The target is a MoaD/ThiS family protein from the Terrabacteria group.

Target sequence: MAVTVYVASVIQRAVGDQKQLEAEGSTIAELIDDLESRYPGFRAQVSDESGALHRFVNVYLNDEDVRYLQGTGTALSEGDSVSFLPALAGGR

Starting nanobody, numbered sequentially along the chain: EVQLQASGGGLVQAGGSLRLSCAASRSLSDFYASGWYRQAPGKQRELVASIILRKNTDYPDSVKGRFAISRDNAENTVYLQMNSLKPEDTAVYYCNTVNFDDEQFWGQGTQVTVSS

A model of the two together, with the target as the first chain:
Amino acid sequence: MAVTVYVASVIQRAVGDQKQLEAEGSTIAELIDDLESRYPGFRAQVSDESGALHRFVNVYLNDEDVRYLQGTGTALSEGDSVSFLPALAGGR
Amino acid sequence: EVQLQASGGGLVQAGGSLRLSCAASRSLSDFYASGWYRQAPGKQRELVASIILRKNTDYPDSVKGRFAISRDNAENTVYLQMNSLKPEDTAVYYCNTVNFDDEQFWGQGTQVTVSS
């Protein structure tokens, strides 16, 4: 599945200072694998050692927080948008 | 250089409503987050509403159910609908936005005064 990826903050440095890029995957986890293969170090910016998303990173699929879906196992469709954003809610 | 213009404040009786506007000088698509804050005399500035992307809203318990934040990309404007206003809501209200480089931009305040 081809998707558009948006990234903010320090995550941009892991993808060559880009704010928007194209990537592929059938799930969020596969999308992260695709980005890691092309930008070594990307996974470390968004995941911990266990493969779970860092608590200071929120991932949105078409404006839906994936924590309220299937997390990294959330399925993707052609033309979806995925955003990797810092966790700002709660007054950080 | 981003400029935010907050407006819509005023004097209102308890139980009333106001709608604040925050007009941006740049397209709202340049920002992933927006928020409204308030500061009463002698108190610290506090967040009262936030919106991430187009629909992910959050509110502190003190205003939840009474305040609603929204954004209108066509007008480059973020709104705060305030209902069931209380004297404790009296404050200067400020809007802000956060771009994808995590730079924050702040509007000038607009005074909201709720009489008992």

Every structure and effect described here comes from computational prediction rather than measurement.

## Mutant 1: D102N

Set against the starting nanobody, our first working design, D102N is predicted to be a weaker binder. In the binder's CDR3, D102 rests against target S9 and hydrogen-bonds to it. Asparagine is similar in size but neutral, so the carboxylate may matter, although the mutant cannot be placed reliably enough to tell. D102 stays.

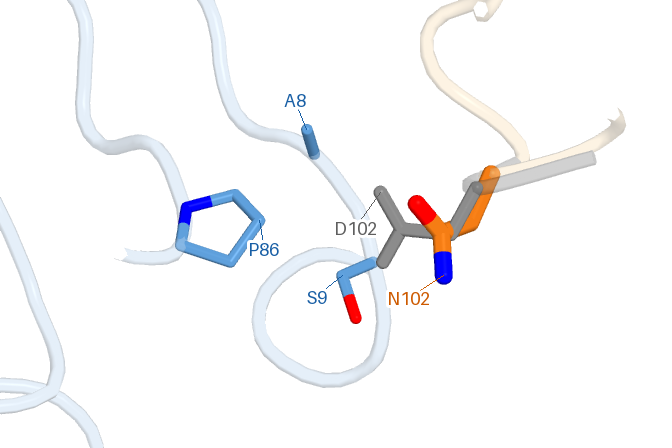
D102N near target A8, S9 and P86, with the old side chain gray, the new one orange and target residues blue. Each close-up shows one of several predicted models, with close polar atoms joined by dashes; a bond that most other predictions lack is treated as absent in the text.

## Mutant 2: I52K+L53P+D102M

Following I52K+L53P+D102M, the target is expected to be bound far worse than by the working design. In CDR2, I52 and L53 both lie against target Y60, and L53 also meets target D63 and L85. The new arrangement is uncertain. Lysine puts charge into a hydrophobic contact, proline constrains the backbone, and methionine gives up the carboxylate facing target S9; any could contribute.

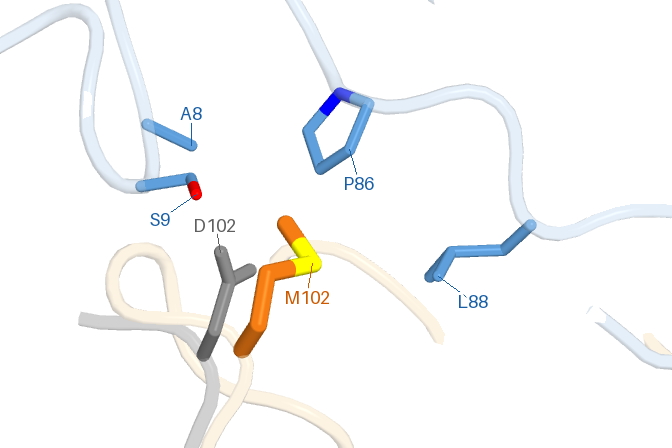
D102M, overlaid on the earlier pose, near target A8, S9, P86 and L88.

## Mutant 3: F100Y

Carrying F100Y, the modelled complex appears more stable than the working design's. This CDR3 residue hydrogen-bonds through its backbone to target Q12 and the backbone of target S9, while touching target L85. Tyrosine preserves all of this and also reaches target Y6, A8 and K19. A ring with a polar tip seems to suit this partly hydrophobic, partly polar site. F100Y joins the working design.

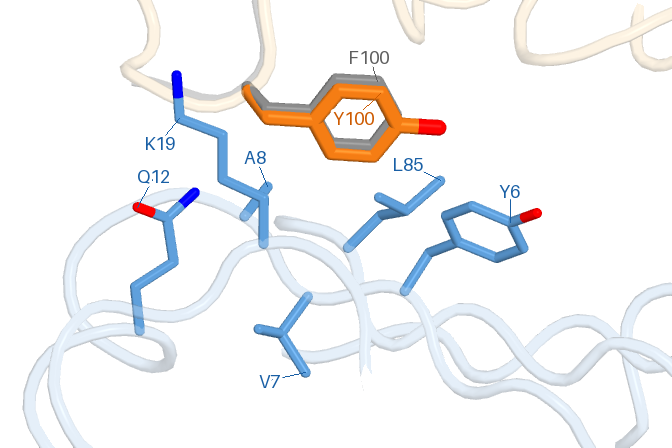
F100Y among target Y6, A8, Q12, K19 and L85.

## Mutant 4: Y32W+Y100N

Checked in silico, Y32W+Y100N looks like a large downgrade. In CDR1, Y32 covers target A8, L85 and P86, sharing a patch with binder Y100. Tryptophan may crowd that patch, while asparagine removes a ring from it. No dependable pose emerges to distinguish these explanations.

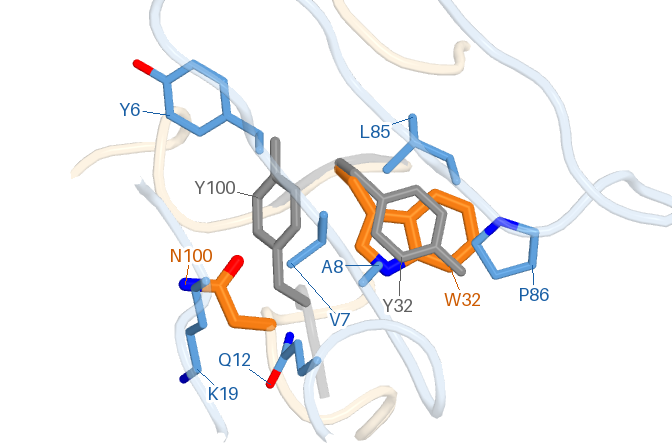
Y32W+Y100N, overlaid on the earlier pose, near target A8, Q12, L85 and P86.

## Mutant 5: Y32R+Y100I+D101Y

For Y32R+Y100I+D101Y, the computed verdict is strongly detrimental. Both tyrosines over target A8 and L85 are replaced, and CDR3 loses the charge that lets D101 form a salt bridge with target K19. Where the new side chains settle is unclear, and none can be blamed individually.

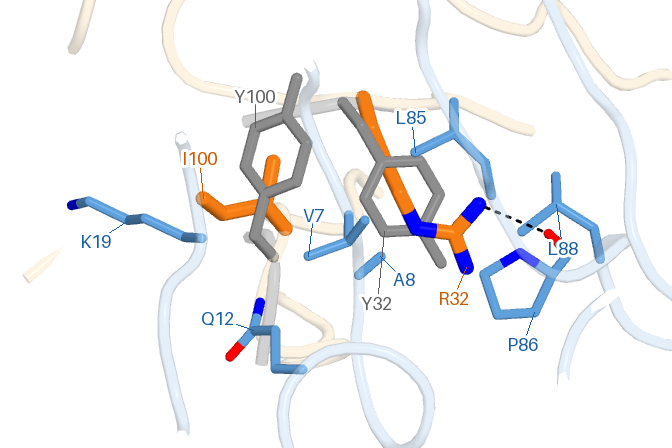
Y32R+Y100I near target A8, K19, L85, P86 and L88.

## Mutant 6: Y32F+I52T+Y100K

The Y32F+I52T+Y100K mutant is predicted to be a much weaker binder than the working design. Phenylalanine keeps the ring at 32, but threonine offers target Y60 less hydrophobic surface, and lysine could bring positive charge close to target K19. These remain chemical guesses, because the binding geometry is unresolved.

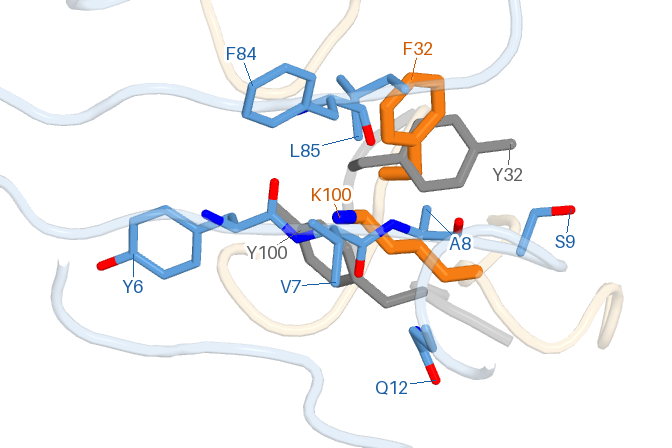
Y32F+Y100K, overlaid on the earlier pose, near target Y6, A8, S9, Q12 and L85.

## Mutant 7: Y32I+Y100W

Following Y32I+Y100W, predicted binding is far worse than the working design's. Both replacements are hydrophobic, yet the nanobody finds no convincing placement. The surface around target A8 and L85 may need particular shapes, which a branched isoleucine or a larger indole fails to supply.

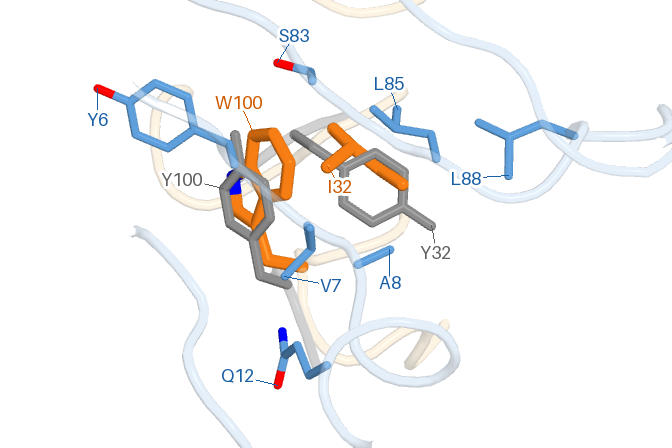
Y32I+Y100W near target Y6, A8, S83, L85 and L88.

## Mutant 8: A33Y+V98I

With A33Y+V98I, the computed complex appears more stable than the working design's. Neither A33 in CDR1 nor V98 in CDR3 has a steady partner beforehand. Now Y33 lies against target L88 and I98 just grazes it, suggesting that the added bulk fills unused space, though the credit cannot be divided.

CDR2 adjusts too. The R54 backbone gains a hydrogen bond to target D63, while K55 loses its contact and salt bridge with target E64, and N56 leaves target Y60. Both mutations are carried forward.

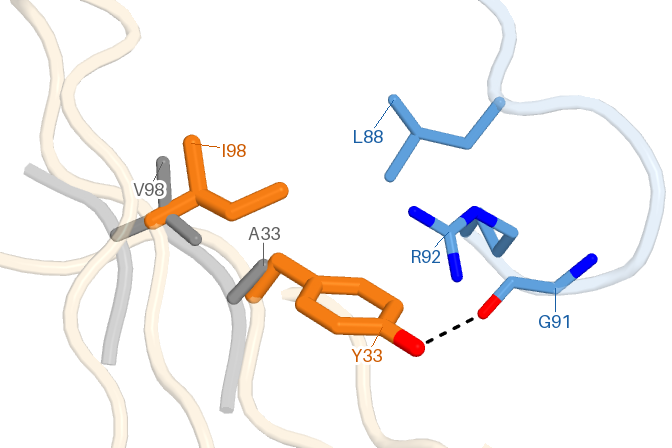
A33Y+V98I beside target L88, G91 and R92.

## Mutant 9: Y32G+Y33L+K55Y

In silico, Y32G+Y33L+K55Y looks like a severe downgrade. Glycine removes the side chain covering target A8, L85, P86 and L88, leucine replaces the neighboring ring, and tyrosine removes a positive charge beside target D63. Each is a plausible cost, but the resulting contacts cannot be read with confidence.

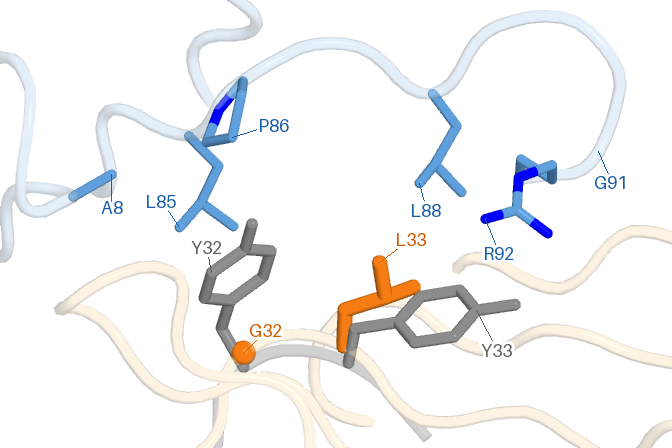
Y32G+Y33L near target A8, L85, P86 and L88.

## Mutant 10: I52L+I98V+Y100I

The prediction for I52L+I98V+Y100I is strongly detrimental. Leucine changes the branching beside target Y60, valine undoes an earlier mutation near target L88, and isoleucine replaces the ring against target Y6, A8 and L85. The last is the most drastic chemically, but it is not isolated here, and the pose is unreliable.

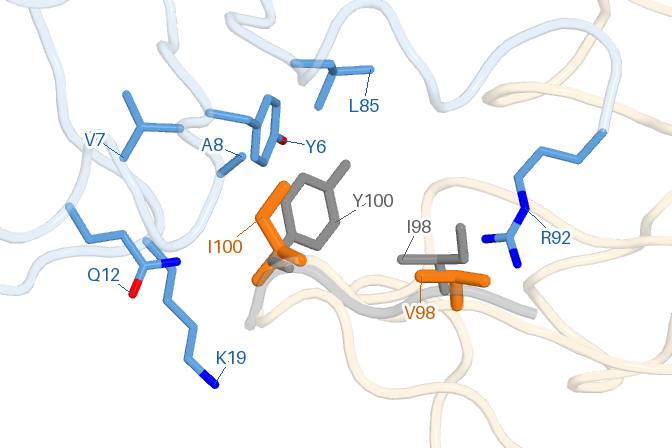
I98V+Y100I near target Y6, A8, L85 and R92.

## Mutant 11: Y32F+Y33K+Y100I

Set against the working design, Y32F+Y33K+Y100I is modelled as a much weaker binder. Position 32 loses only a hydroxyl, but 33 brings a charge toward hydrophobic target L88 and 100 loses its ring. Poorer hydrophobic packing is a reasonable inference, with no trustworthy structure to confirm it.

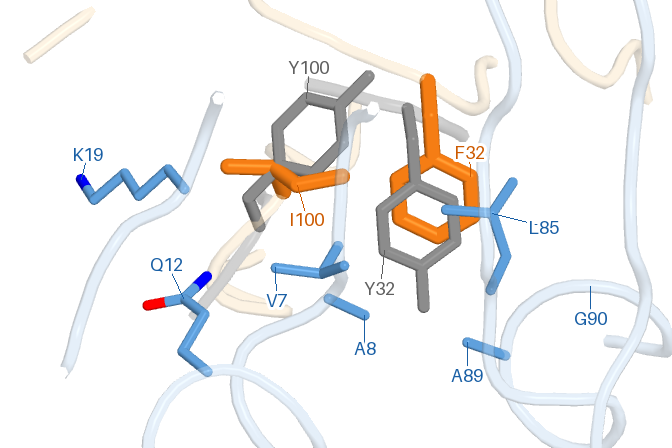
Y32F+Y100I near target V7, A8, Q12, K19 and L85.

## Mutant 12: Y100N

Following Y100N, the target is expected to be bound far worse than by the working design. Asparagine keeps the backbone hydrogen bonds to target S9 and Q12 but loses the packing against target Y6, A8 and L85. CDR2 also reverts to the contacts it had before A33Y+V98I. This lone mutation suggests that the backbone bonds need support from a well-fitting side chain. Y100 stays.

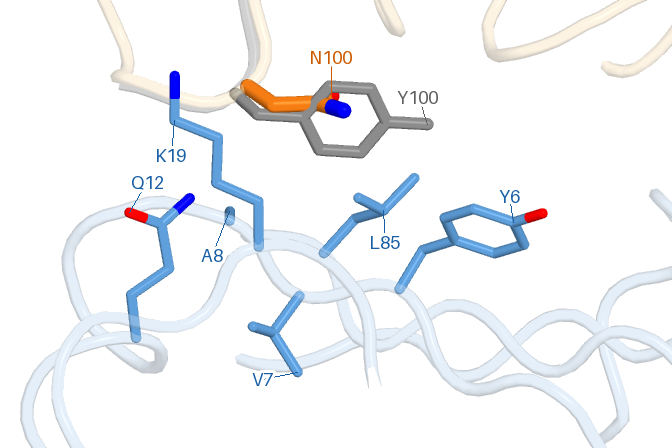
Y100N among target Y6, A8, Q12, K19 and L85.

## Mutant 13: L53R+I98Y

Carrying L53R+I98Y, the modelled complex appears far less stable than the working design's. Binder L53 sits among target Y60, D63 and L85. Arginine could pair with the aspartate but may suit the other two poorly, while tyrosine at 98 may be too bulky near target L88. The mutant's placement is too uncertain to decide.

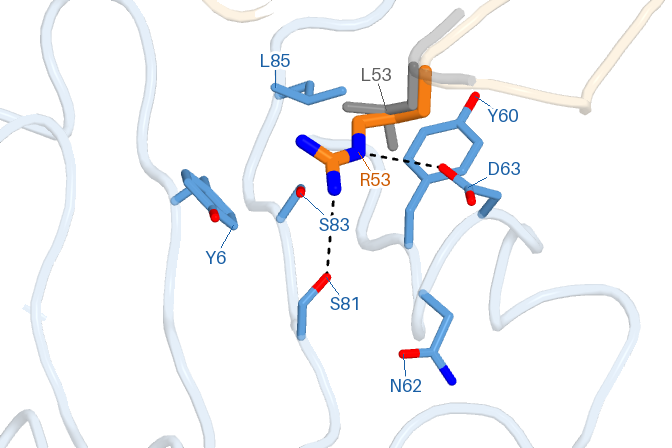
L53R near target Y60, D63, S83 and L85.

## Mutant 14: K55R+D101Q+Q104R

Checked in silico, K55R+D101Q+Q104R looks like an upgrade. Where K55 only touches target D63, R55 adds a salt bridge. Q101 trades the salt bridge with target K19 for a hydrogen bond to target Q12. In CDR3, the previously unengaged position 104 now hydrogen-bonds to the backbone of target R92.

Target K19 finds other partners, bonding to the binder's S29 backbone and touching its Y100. Arginine's reach and hydrogen-bond donors may help, but no mutation is tested separately. All three enter the working design.

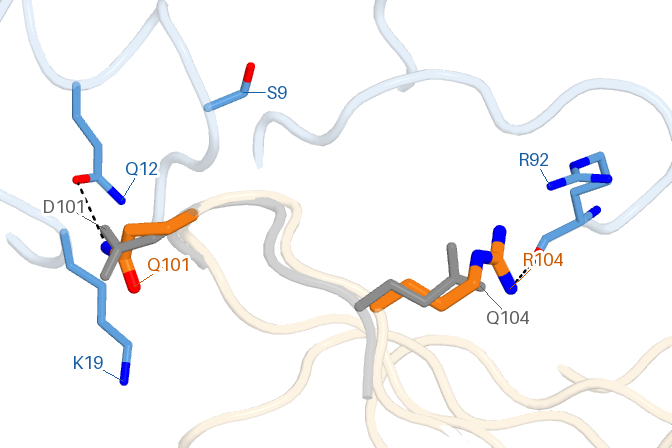
D101Q+Q104R near target S9, Q12, K19 and R92.

## Mutant 15: R54K+Y100E

For R54K+Y100E, the computed verdict is strongly detrimental. In the working design, R54 forms a salt bridge with target D63, and Y100 rests against target A8, K19 and L85. Lysine conserves the charge, whereas glutamate offers a carboxylate to a partly hydrophobic site. That mismatch seems the likelier cause, although no firm pose supports it.

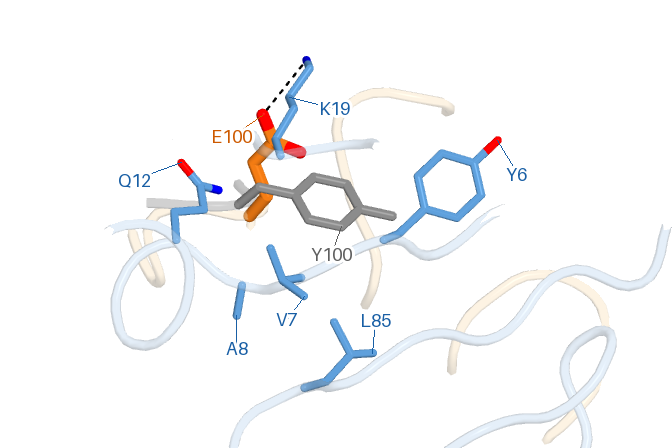
Y100E among target Y6, A8, Q12, K19 and L85.

## Mutant 16: N56Y

The N56Y mutant is predicted to be a much weaker binder than the working design. In CDR2, N56 hydrogen-bonds to the backbone of target D63. Tyrosine gives up that bond and instead lies against target Y60 and Y68. The added aromatic contact apparently cannot replace a well-placed polar bond, so N56 stays.

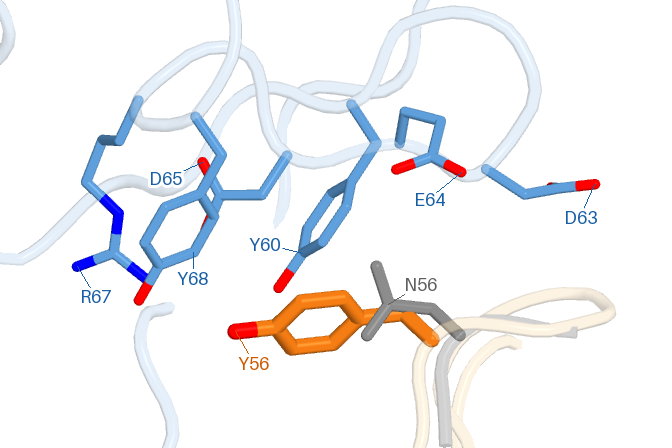
N56Y near target Y60, D63 and Y68.

## Mutant 17: Y100H

Following Y100H, predicted binding is far worse than the working design's. Histidine keeps the backbone bonds and still touches target A8 and K19, but no longer reaches target L85. Binder D30 gains a salt bridge to target K19 as binder S29 loses its bond there, and binder L47 and L53 lose contact with target G91 and S83, respectively. A smaller, more polar ring seems insufficient; like asparagine, it leaves L85 untouched.

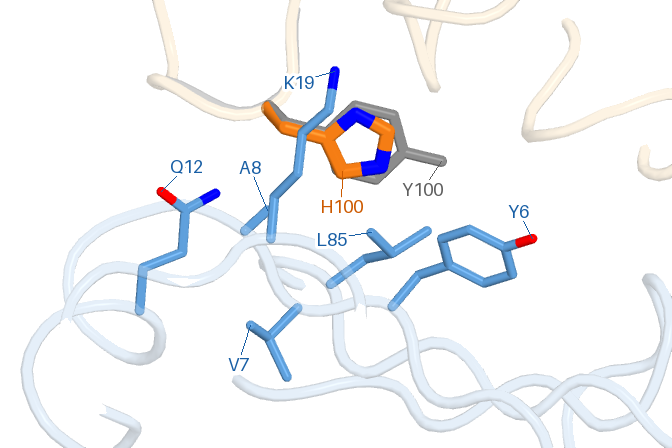
Y100H among target A8, Q12, K19 and L85.

## Mutant 18: R54K

Carrying R54K, the modelled complex appears about as stable as the working design's. Lysine keeps the backbone hydrogen bond to target D63 but loses the packing and salt bridge, so those side-chain contacts seem dispensable. This also points to Y100E as the main cost in mutant 15. With nothing gained, R54 is retained.

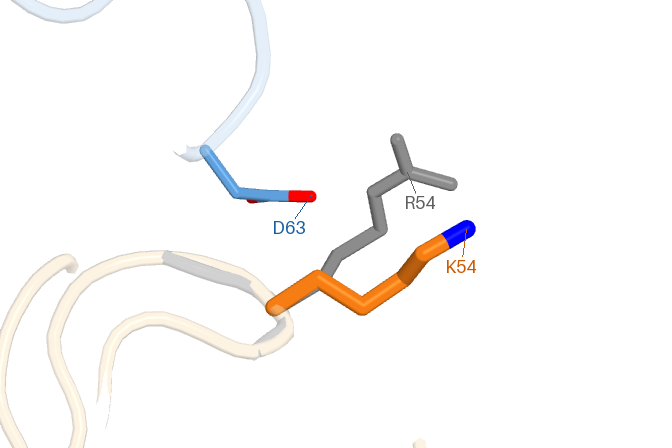
R54K beside target D63.

## Mutant 19: R54K+R55H+Y100F

In silico, R54K+R55H+Y100F looks like a downgrade. K54 keeps its backbone bond and H55 still touches target D63, but neither forms a salt bridge. F100 retains tyrosine's contacts, while binder R104 loses its bond to target R92. Since R54K alone is tolerated, the cost may come from losing both salt bridges, or from removing the hydroxyl favored in mutant 3.

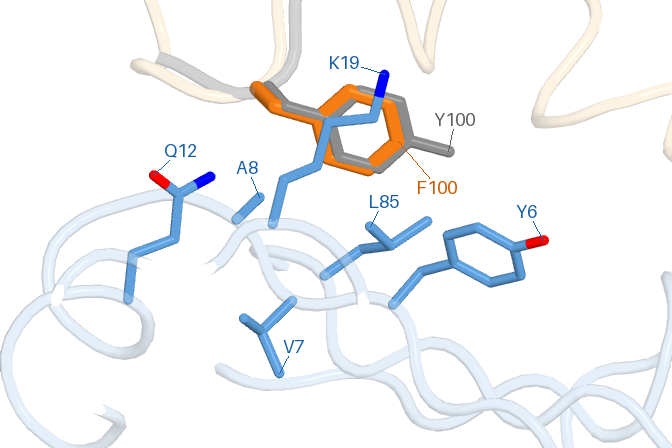
Y100F among target A8, Q12, K19 and L85.

## What the predictions favor

The best design is mutant 14, carrying A33Y+K55R+V98I+Y100 from F100Y, together with D101Q+Q104R. It is predicted to bind far better than the starting nanobody, with moderate confidence in the modelled interface.

Final sequence: EVQLQASGGGLVQAGGSLRLSCAASRSLSDFYYSGWYRQAPGKQRELVASIILRRNTDYPDSVKGRFAISRDNAENTVYLQMNSLKPEDTAVYYCNTINYQDERFWGQGTQVTVSS

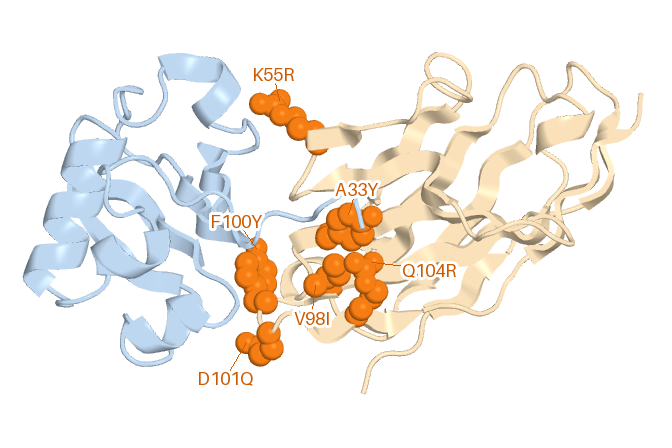
The final complex, with the target pale blue, the binder pale orange and side chains that differ from the start as orange spheres.

The predictions favor aromatic cover over target A8, L85, P86 and L88. The clearest preference is tyrosine at binder position 100, with its ring against target L85 and its backbone bonded to target S9 and Q12. Binder Y32, Y33 and I98 extend this cover, and hydrophobic I52 and L53 meet target Y60, though these five positions are tested only in combinations.

Polar contacts surround that core. The predictions favor asparagine at 56 for the backbone of target D63, and aspartate at 102 for target S9. Binder R55, Q101 and R104 are favored as a group, facing target D63, Q12 and R92, while position 54 accepts either arginine or lysine.

They disfavor smaller polar side chains at 100, a bulky ring at 56 and loss of the charge at 102. Every combination that puts a charge into the core at 32, 33, 52, 53 or 100 is also predicted to bind far worse.